How can an antibody cover the nonpolar side chains of a set of strands while satisfying the charges and exposed backbone around them? Burying hydrocarbon is generally favorable, but a polar group that loses its water needs a new partner. That is the problem at this site on a DUF6894 domain-containing protein from Bradyrhizobium.

Target sequence: MQRYYFPMIHNGRLQPDGEGEMFGSADLASQYGASVARDIGGDPDYDRVSETVVLVFDGEGAEIARHVVQGD

Starting antibody Fv: VH: EVQLLESGGGLVQPGGSLRLSCAASGIDIDDNLSMYWVRQAPGKGLEWIGSIINIPGLRTYYADSAKGRFTISRDNSKNTLYLQMNSLRAEDTAVYYCARAPSEYITEFDLWGQGTLVTVSS VL: DIQMTQSPSSLSASVGDRVTITCQASESVSSYSLAWYQQKPGKAPKLLIYRADNLESGVPSRFSGSGSGTDFTLTISSLQPEDFATYYCQQFSLSSGIIFTFGGGTKVEIK

The predicted pose of the binder on its target:
């Protein structure tokens, strides 16, 4: 179990993640990050010309995954 | 009045080290601010050299030209950004600027310091 | 990495002329990541345009930005003596890290 962080960058604006979430593996944390990105892109209010990315960091500061939001 | 002021530049021999400071006033660098070092060799264009970004825990990013030799840090109690430069080379000769993005943004550098000159010469 | 090619590298123009500076990216970039800076000799750069076409507060309205994808333009509708400077475009990329790239600059000289 390790703590992972899921900050987002939306059109150049950083939304940090100070709390993070616990996962048993980097793969599980990455899957969670991907699900967050899908949820954002699936929101009918999501502006389809936006550029949004969900970043995944481990507790040591390494970026382990990156999920570009796809608008529906 | 919001201001960034670089210091610590000077003449240094190749292979040497130098630490630059960027003192902020009128703003708190502890808040959601991303800060940057950009350099400009004499007669040349601007080159981004590194960033420090407040994603919980400070994260640093470097241009290839700086990786392994330069380290960005900050001291919130002194409201100051640092650039530690090691293994300096002649091509590191430049004016070094610190800059910041508007609160919560990581792009458009809306505030720049005056710059400090680093000269690397035998 | 994304490369930014500015054109022209330098130009001379008269007061009152319309000046157009272009910046071309090696691959498509978000307009949200594109900015323009002015730098006068011996001074730090100054932000002019952010997110490709938004005028920074305090910048004269003769400056404007446009473009998307790979092609971006800075226009000065009526060049003034105080516009003698070098102009830089900048982009930031999220595709493989967090990378900033400036164009090579365009030096504007007044005849």
């Amino acid at each position: 179990m390790q703590r992972y962080y899921f900050p987002m960058i939306h059109n150049g604006r950083l939304q940090p993640d100070g709390e993070g979430e616990m996962f048993g593996s980097a793969d599980l944390a990455s899957q969670y990050g991907a699900s967050v990105a899908r949820d954002i892109g699936g929101d009918p209010d999501y502006d389809r010309v936006s550029e949004t990315v969900v970043l995944v960091f481990d507790g040591e500061g390494a970026e382990i995954a990156r999920h570009v939001v796809q608008g529906d | 009045e919001v201001q960034l002021l670089e210091s610590g530049g000077g003449l240094v021999q190749p292979g040497g080290s130098l630490r630059l400071s960027c003192a902020a006033s009128g703003i708190d660098i502890d808040d959601n601010l991303s800060m940057y070092w950009v350099r400009q060799a004499p007669g040349k264009g601007l080159e981004w050299i590194g960033s420090i970004i407040n994603i919980p825990g400070l994260r640093t990013y470097y241009a290839d030209s700086a990786k392994g030799r330069f380290t960005i840090s900050r001291d919130n109690s002194k409201n100051t950004l640092y650039l530690q430069m090691n293994s300096l080379r002649a091509e590191d000769t430049a004016v070094y600027y610190c800059a910041r993005a508007p609160s919560e943004y990581i792009t458009e550098f809306d505030l720049w310091g005056q710059g400090t000159l680093v000269t690397v010469s035998s | 990495d994304i490369q930014m090619t500015q054109s022209p590298s330098s130009l001379s123009a008269s007061v009152g002329d319309r000046v157009t500076i272009t910046c071309q990216a090696s691959e498509s970039v978000s307009s949200y990541s594109l900015a323009w800076y002015q730098q006068k000799p011996g001074k730090a750069p100054k932000l002019l345009i952010y997110r490709a076409d938004n005028l920074e507060s305090g910048v004269p309205s003769r400056f404007s930005g446009s473009g998307s994808g790979t092609d971006f333009t800075l226009t000065i509708s009526s060049l003034q003596p105080e516009d003698f400077a070098t102009y830089y475009c900048q982009q930031f990329s999220l595709s493989s890290g967090i990378i900033f790239t400036f164009g090579g600059g365009t030096k504007v000289e007044i005849k």

All structures and binding effects described here are computed, and none is measured in a laboratory. Numbering runs sequentially along each chain, without an antibody numbering scheme. Each design is made from, and compared with, the best so far, called the incumbent.

## Design 1

What does light-chain Tyr32Val + Ser96Arg + Gly97Arg do?

It scores below the starting design, which remains the incumbent. Val32 still rests against target Asn11, while the backbone hydrogen bond to target Arg66 moves from light-chain position 97 to 96. Placing arginines near an arginine may cause repulsion, though the lost aromatic ring could also matter.

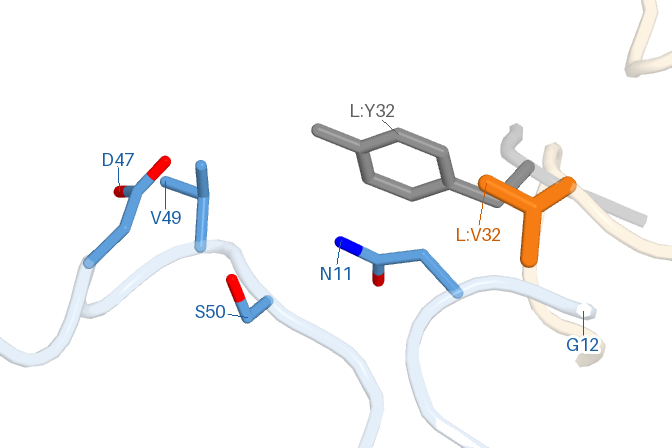
Light-chain Tyr32Val, with the old side chain gray, the new one orange, and target residues including Asn11 and Gly12 blue. These views use one predicted model apiece and draw its polar contacts as dashes; the text goes by what most predictions agree on, which may be fewer bonds.

## Design 2

How does heavy-chain Ile55Phe + Tyr105Gln fare with light-chain Tyr32Asn?

The combination scores below the incumbent. Phe55 additionally reaches the target's Ile9 and Leu55, and Asn32 hydrogen-bonds to target Asn11. However, Gln105 only grazes target Gly12 and Arg13, giving up the tyrosine's packing and its hydrogen bond to Arg13. That loss may outweigh the gains.

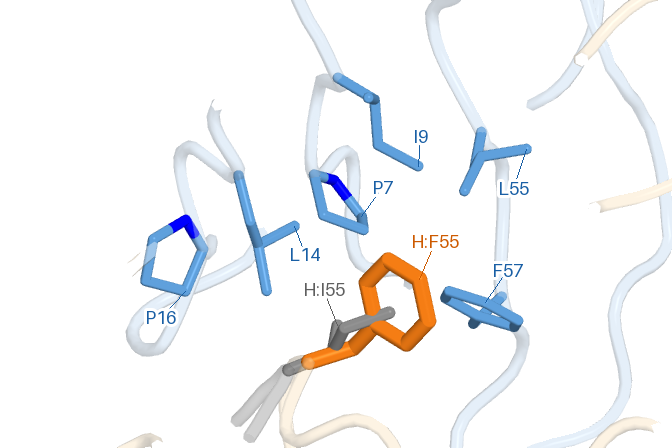
Heavy-chain Ile55Phe among target Pro7, Ile9, Leu14, Leu55 and Phe57.

## Design 3

What follows from heavy-chain Tyr105Thr with light-chain Ile98Ala + Ile99Thr?

This design scores far below the incumbent. It cannot be placed reliably on the target, so only the old contacts offer clues. Tyr105 lies against target Gly12 and Arg13, whereas the isoleucines make little or no contact and may instead support their own loop.

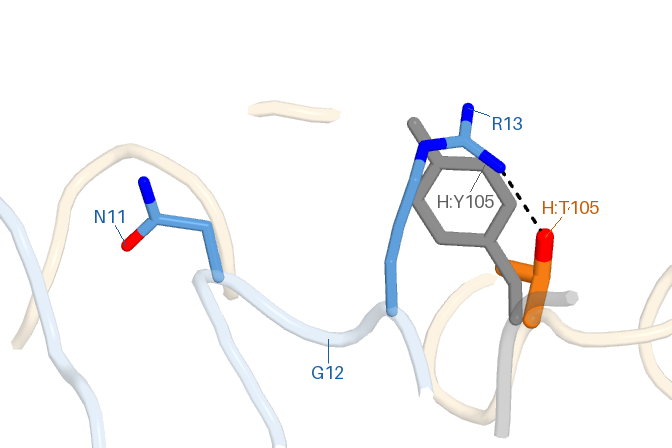
Heavy-chain Tyr105Thr beside target Asn11, Gly12 and Arg13.

## Design 4

Where does heavy-chain Ile55Glu with light-chain Gly97Asp + Ile98Val land?

It scores far below the incumbent, and its binding geometry is uncertain. Ile55 ordinarily sits against target Pro7, Leu14 and Phe57. A carboxylate there would probably shed water without finding a polar partner, although the light-chain edits may share the blame.

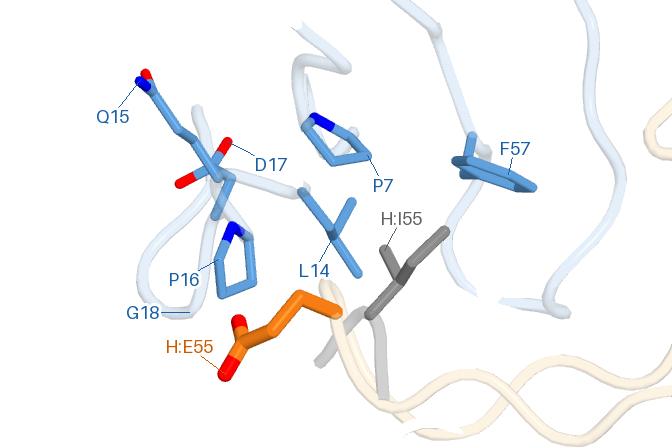
Heavy-chain Ile55Glu, overlaid on the incumbent's pose, near target Pro7, Leu14 and Phe57.

## Design 5

What is the effect of heavy-chain Ile106Ala + Thr107Asn with light-chain Gly97Ser?

The result scores far below the incumbent, with no dependable model of the complex. In the incumbent, Ile106 covers target Ile9, Thr107 meets target Gly12, and the Gly97 backbone bonds to target Arg66. Alanine would plausibly leave Ile9 less covered, but no edit is isolated.

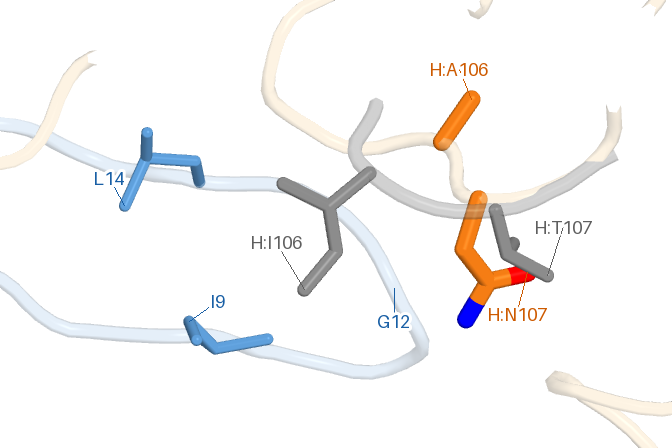
Heavy-chain Ile106Ala + Thr107Asn, superimposed on the incumbent's pose, with target Ile9, Gly12 and Leu14.

## Design 6

How does heavy-chain Pro56Val with light-chain Ser30Arg compare?

It scores above the incumbent, and both edits are carried forward. In CDR-H2, Pro56 lies along target Pro16, Asp17 and Gly18, whereas Val56 meets target Tyr5, Pro7 and Phe57, a nonpolar group suited to its branched hydrocarbon. Heavy-chain Ile55 also gains a backbone-to-backbone hydrogen bond with target Asp17, perhaps because removing proline lets the loop rearrange.

Arg30 keeps contact with target Glu51 and brings a complementary charge. Nearby, light-chain Tyr32 gains a hydrogen bond to that glutamate and contact with target Gly12. Either edit, or both, could be responsible.

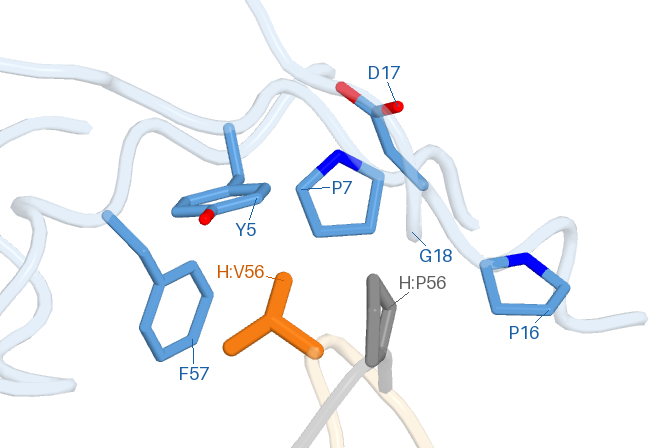
Heavy-chain Pro56Val with target Tyr5, Pro7, Pro16, Asp17 and Phe57.

## Design 7

What happens with light-chain Tyr32Phe + Ile98Val?

The pair scores below the new incumbent. Phe32 reaches target Ile9 and Val53 but lacks the hydroxyl that bonds to target Glu51, and light-chain Arg30 loses that glutamate too. Val98 gives up a faint contact with Ile9. Added nonpolar contact seems a poor trade for these losses.

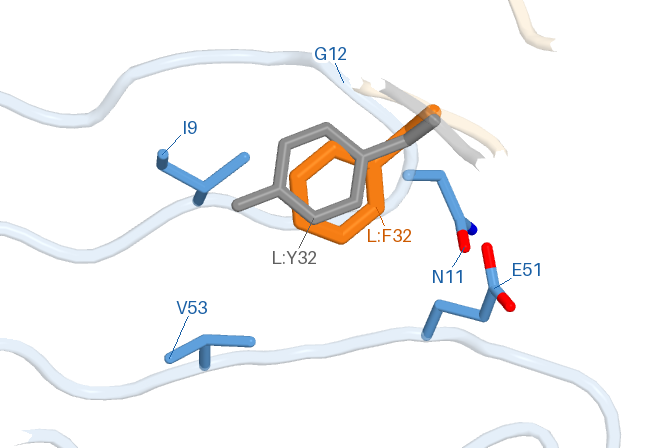
Light-chain Tyr32Phe, with the old binder overlaid on the new pose, near target Ile9, Glu51 and Val53.

## Design 8

How does heavy-chain Val56Thr + Ile106Arg perform with light-chain Tyr32His?

It scores far below the incumbent and yields no trustworthy pose. Threonine brings a hydroxyl to where valine meets target Tyr5, Pro7 and Phe57, and arginine brings charge to where isoleucine meets target Ile9 and Leu14. Both look mismatched, and histidine may also disturb the contacts around target Glu51.

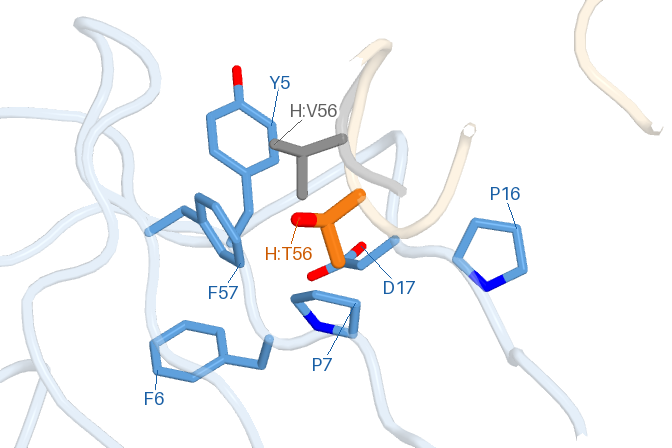
Heavy-chain Val56Thr, placed on the incumbent's pose, beside target Tyr5, Pro7 and Phe57.

## Design 9

What comes of heavy-chain Tyr105Arg with light-chain Leu94Ile + Ile98Val?

This set scores far below the incumbent. Arg105 bonds to the backbone of target Asn11 but sits close to target Arg13, where repulsion is likely. Ile94 keeps target Ile9 and Arg66 while losing Val53, so side-chain branching may matter as well.

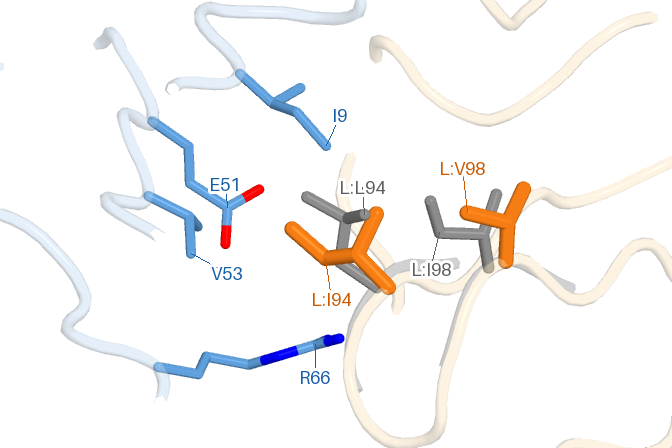
Light-chain Leu94Ile + Ile98Val near target Ile9, Val53 and Arg66.

## Design 10

Where does heavy-chain Ile55Leu + Arg59Met + Ala101Ser stand?

It scores above the incumbent and replaces it. The new leucine trades target Leu14 for the target's Ile9 and Leu55, retaining Pro7, Phe57 and the backbone bond to Asp17. Met59 gives up arginine's hydrogen bond to target Gly61 and lies against Phe57, a natural partner for a flexible nonpolar side chain. Ser101 has no persistent target contact. Better coverage of the hydrophobic patch is a reasonable inference, without credit to any single edit.

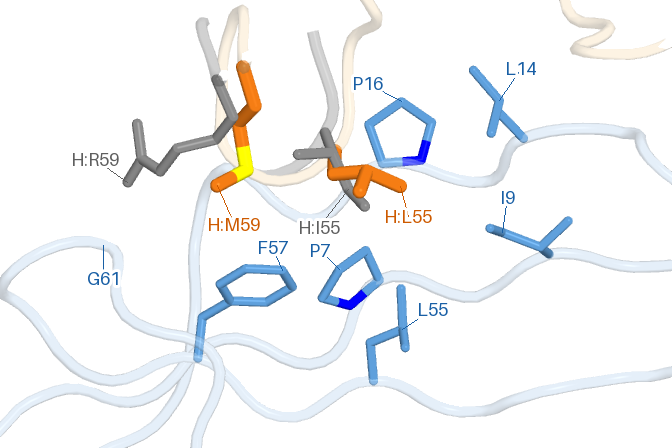
Heavy-chain Ile55Leu + Arg59Met with target Pro7, Ile9, Leu55, Phe57 and Gly61.

## Design 11

What does heavy-chain Leu55Gly + Glu104Asn do alongside light-chain Arg30Asn?

The design scores far below the incumbent. Both heavy-chain positions keep their backbone hydrogen bonds, but Gly55 loses the leucine's packing and Asn104 loses a salt bridge to target Arg13. Asn30 drops the bonds that arginine now makes to the backbone of target Val49 and Ser50. Backbone pairing alone appears insufficient.

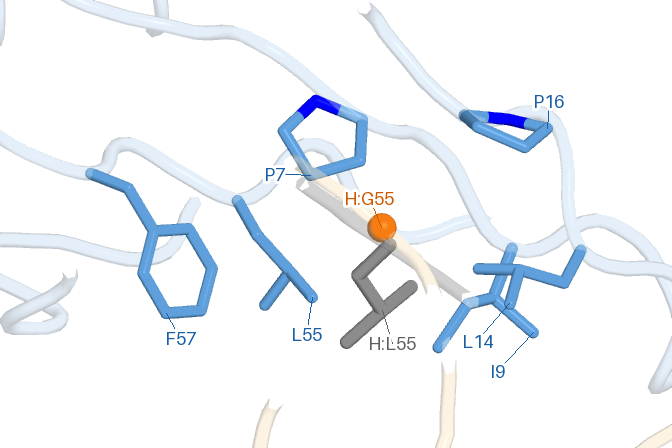
Heavy-chain Leu55Gly facing target Pro7, Ile9, Leu55 and Phe57.

## Design 12

How does heavy-chain Asn54Trp + Glu104Trp fare with light-chain Tyr32His?

It scores below the incumbent. Trp54 stays on target Pro16, and His32 preserves the hydrogen bond to target Glu51 but leaves Gly12. Trp104 lies against target Arg13 and Pro16, which may not repay the lost salt bridge. Heavy-chain Leu55 also loses some packing.

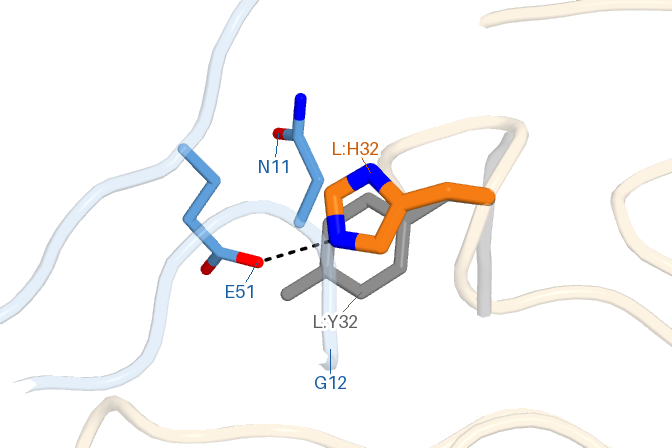
Light-chain Tyr32His beside target Asn11, Gly12 and Glu51.

## Design 13

What results from heavy-chain Met59Phe with light-chain Ser96Gly?

Together they score below the incumbent. Phe59 keeps target Phe57 and adds Gly61, while Gly96, like serine, only brushes target Arg66. These contacts do not explain the decline.

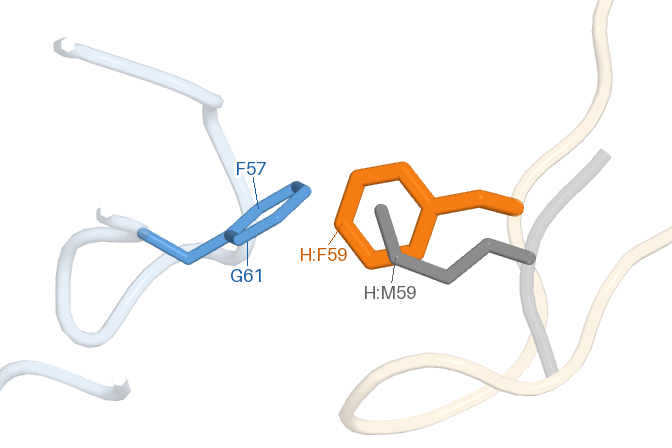
Heavy-chain Met59Phe next to target Phe57 and Gly61.

## Design 14

How does heavy-chain Leu55Pro with light-chain Tyr32Gln + Gly97Ile compare?

It scores far below the incumbent. Pro55 touches only target Leu14 and loses the backbone bond to target Asp17, consistent with proline's constrained ring and missing amide hydrogen. Gln32 no longer bonds to target Glu51, and the bond to target Arg66 shifts from light-chain position 97 to Ser95. The cost is probably shared.

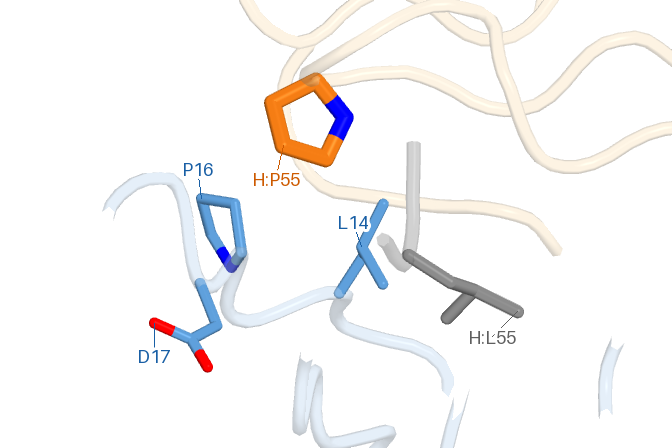
Heavy-chain Leu55Pro, with the old binder superimposed on the new pose, near target Leu14, Pro16 and Asp17.

## Design 15

What is the effect of heavy-chain Leu55Gly + Val56Ala?

This pair scores below the incumbent. The backbone bond to target Asp17 survives, but these positions no longer cover target Tyr5, Pro7, Ile9, Leu55 or Phe57. With edits confined to these neighbors, the result suggests fairly directly that their nonpolar bulk contributes to predicted binding.

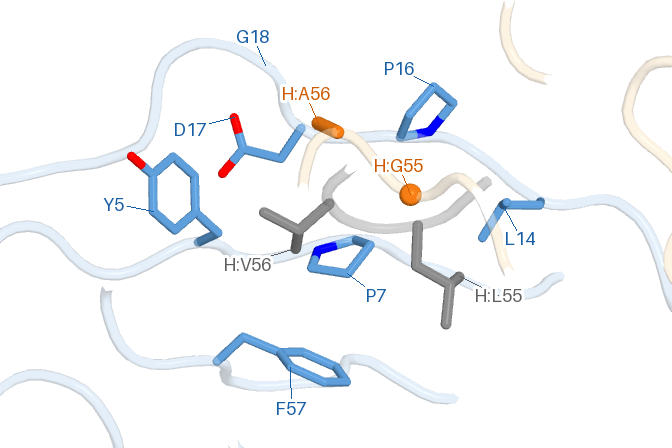
Heavy-chain Leu55Gly + Val56Ala with target Tyr5, Pro7, Asp17 and Phe57.

## Design 16

Where does heavy-chain Asn54Ser + Thr107Ile with light-chain Arg30Ile land?

It scores far below the incumbent. Ser54 scarcely reaches target Pro16, while Ile107 maintains contact with target Gly12. Ile30 still touches target Glu51, but offers neither an opposite charge nor hydrogen bonds to the backbone of target Val49 and Ser50, a likely part of the cost.

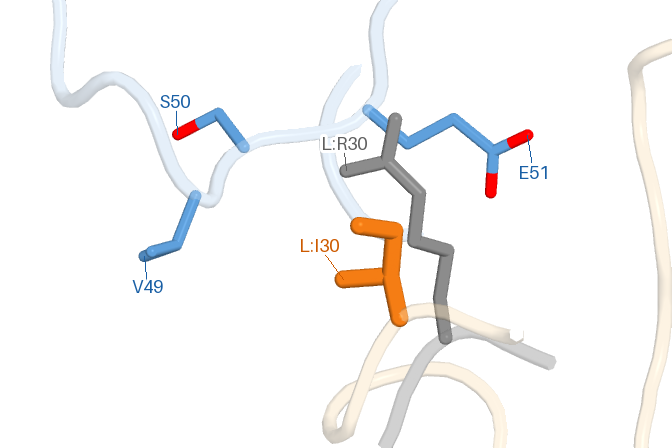
Light-chain Arg30Ile beside target Val49, Ser50 and Glu51.

## Design 17

What happens with light-chain Phe92Leu + Ser96Gly + Phe100Trp?

The design scores above the incumbent, and its edits are kept. Positions 92 and 100 have no lasting target contact before or after, and position 96 still just skims target Arg66. Heavy-chain Leu55 even loses contact with the target's Leu55. The contacts leave the gain unexplained, though altered support for CDR-L3 is possible.

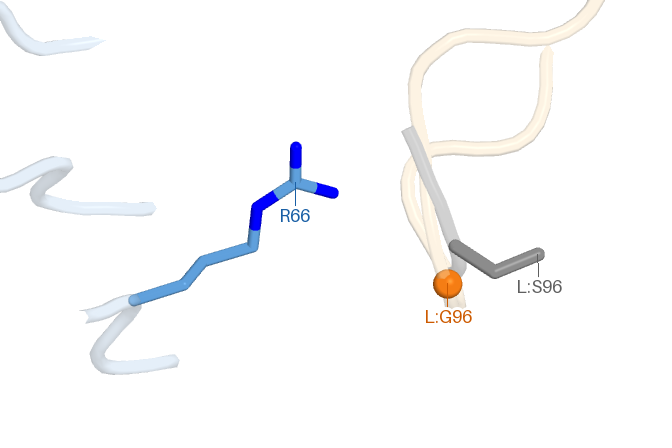
Light-chain Ser96Gly near target Arg66.

## What the target asks of a binder

Design 17 is the best overall, scoring far above the start with a confidently predicted interface. It carries heavy-chain Ile55Leu + Pro56Val + Arg59Met + Ala101Ser and light-chain Ser30Arg + Phe92Leu + Ser96Gly + Phe100Trp.

Its sequence: VH: EVQLLESGGGLVQPGGSLRLSCAASGIDIDDNLSMYWVRQAPGKGLEWIGSIINLVGLMTYYADSAKGRFTISRDNSKNTLYLQMNSLRAEDTAVYYCARSPSEYITEFDLWGQGTLVTVSS VL: DIQMTQSPSSLSASVGDRVTITCQASESVRSYSLAWYQQKPGKAPKLLIYRADNLESGVPSRFSGSGSGTDFTLTISSLQPEDFATYYCQQLSLSGGIIWTFGGGTKVEIK

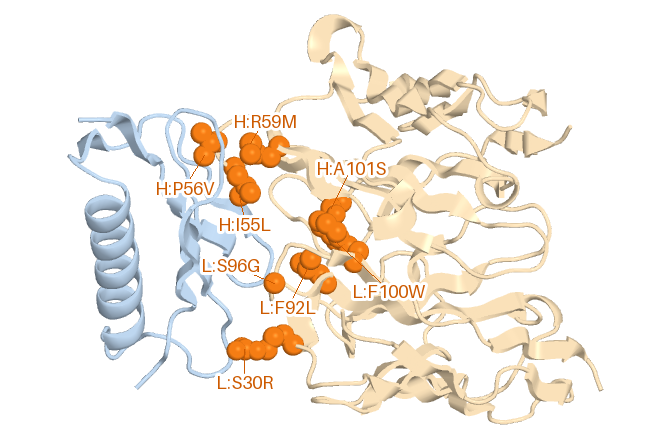
The whole final complex, with the target pale blue, the binder pale orange, and side chains that differ from the start as orange spheres.

Because edits come in groups, preferences at single positions are inferences. The predictions favor medium-sized nonpolar side chains over the target's hydrophobic patch: heavy-chain Leu55, Val56 and Met59 around target Pro7 and Phe57, heavy-chain Ile106 on target Ile9 and Leu14, and light-chain Leu94 on target Ile9 and Val53.

Around that patch, they favor complementary polar partners. Target Arg13 takes the acidic heavy-chain Glu104 and aromatic Tyr105, while the target loop from Val49 to Glu51 takes hydrogen bonds from light-chain Arg30 and Tyr32. The binder's backbone adds bonds to target Gly12, Leu14, Asp17 and Arg66.

The predictions disfavor designs that shrink the central nonpolar side chains or make them polar, put positive charge beside target Arg13 or Arg66, replace light-chain Gly97, or strip target Glu51 of its polar partners.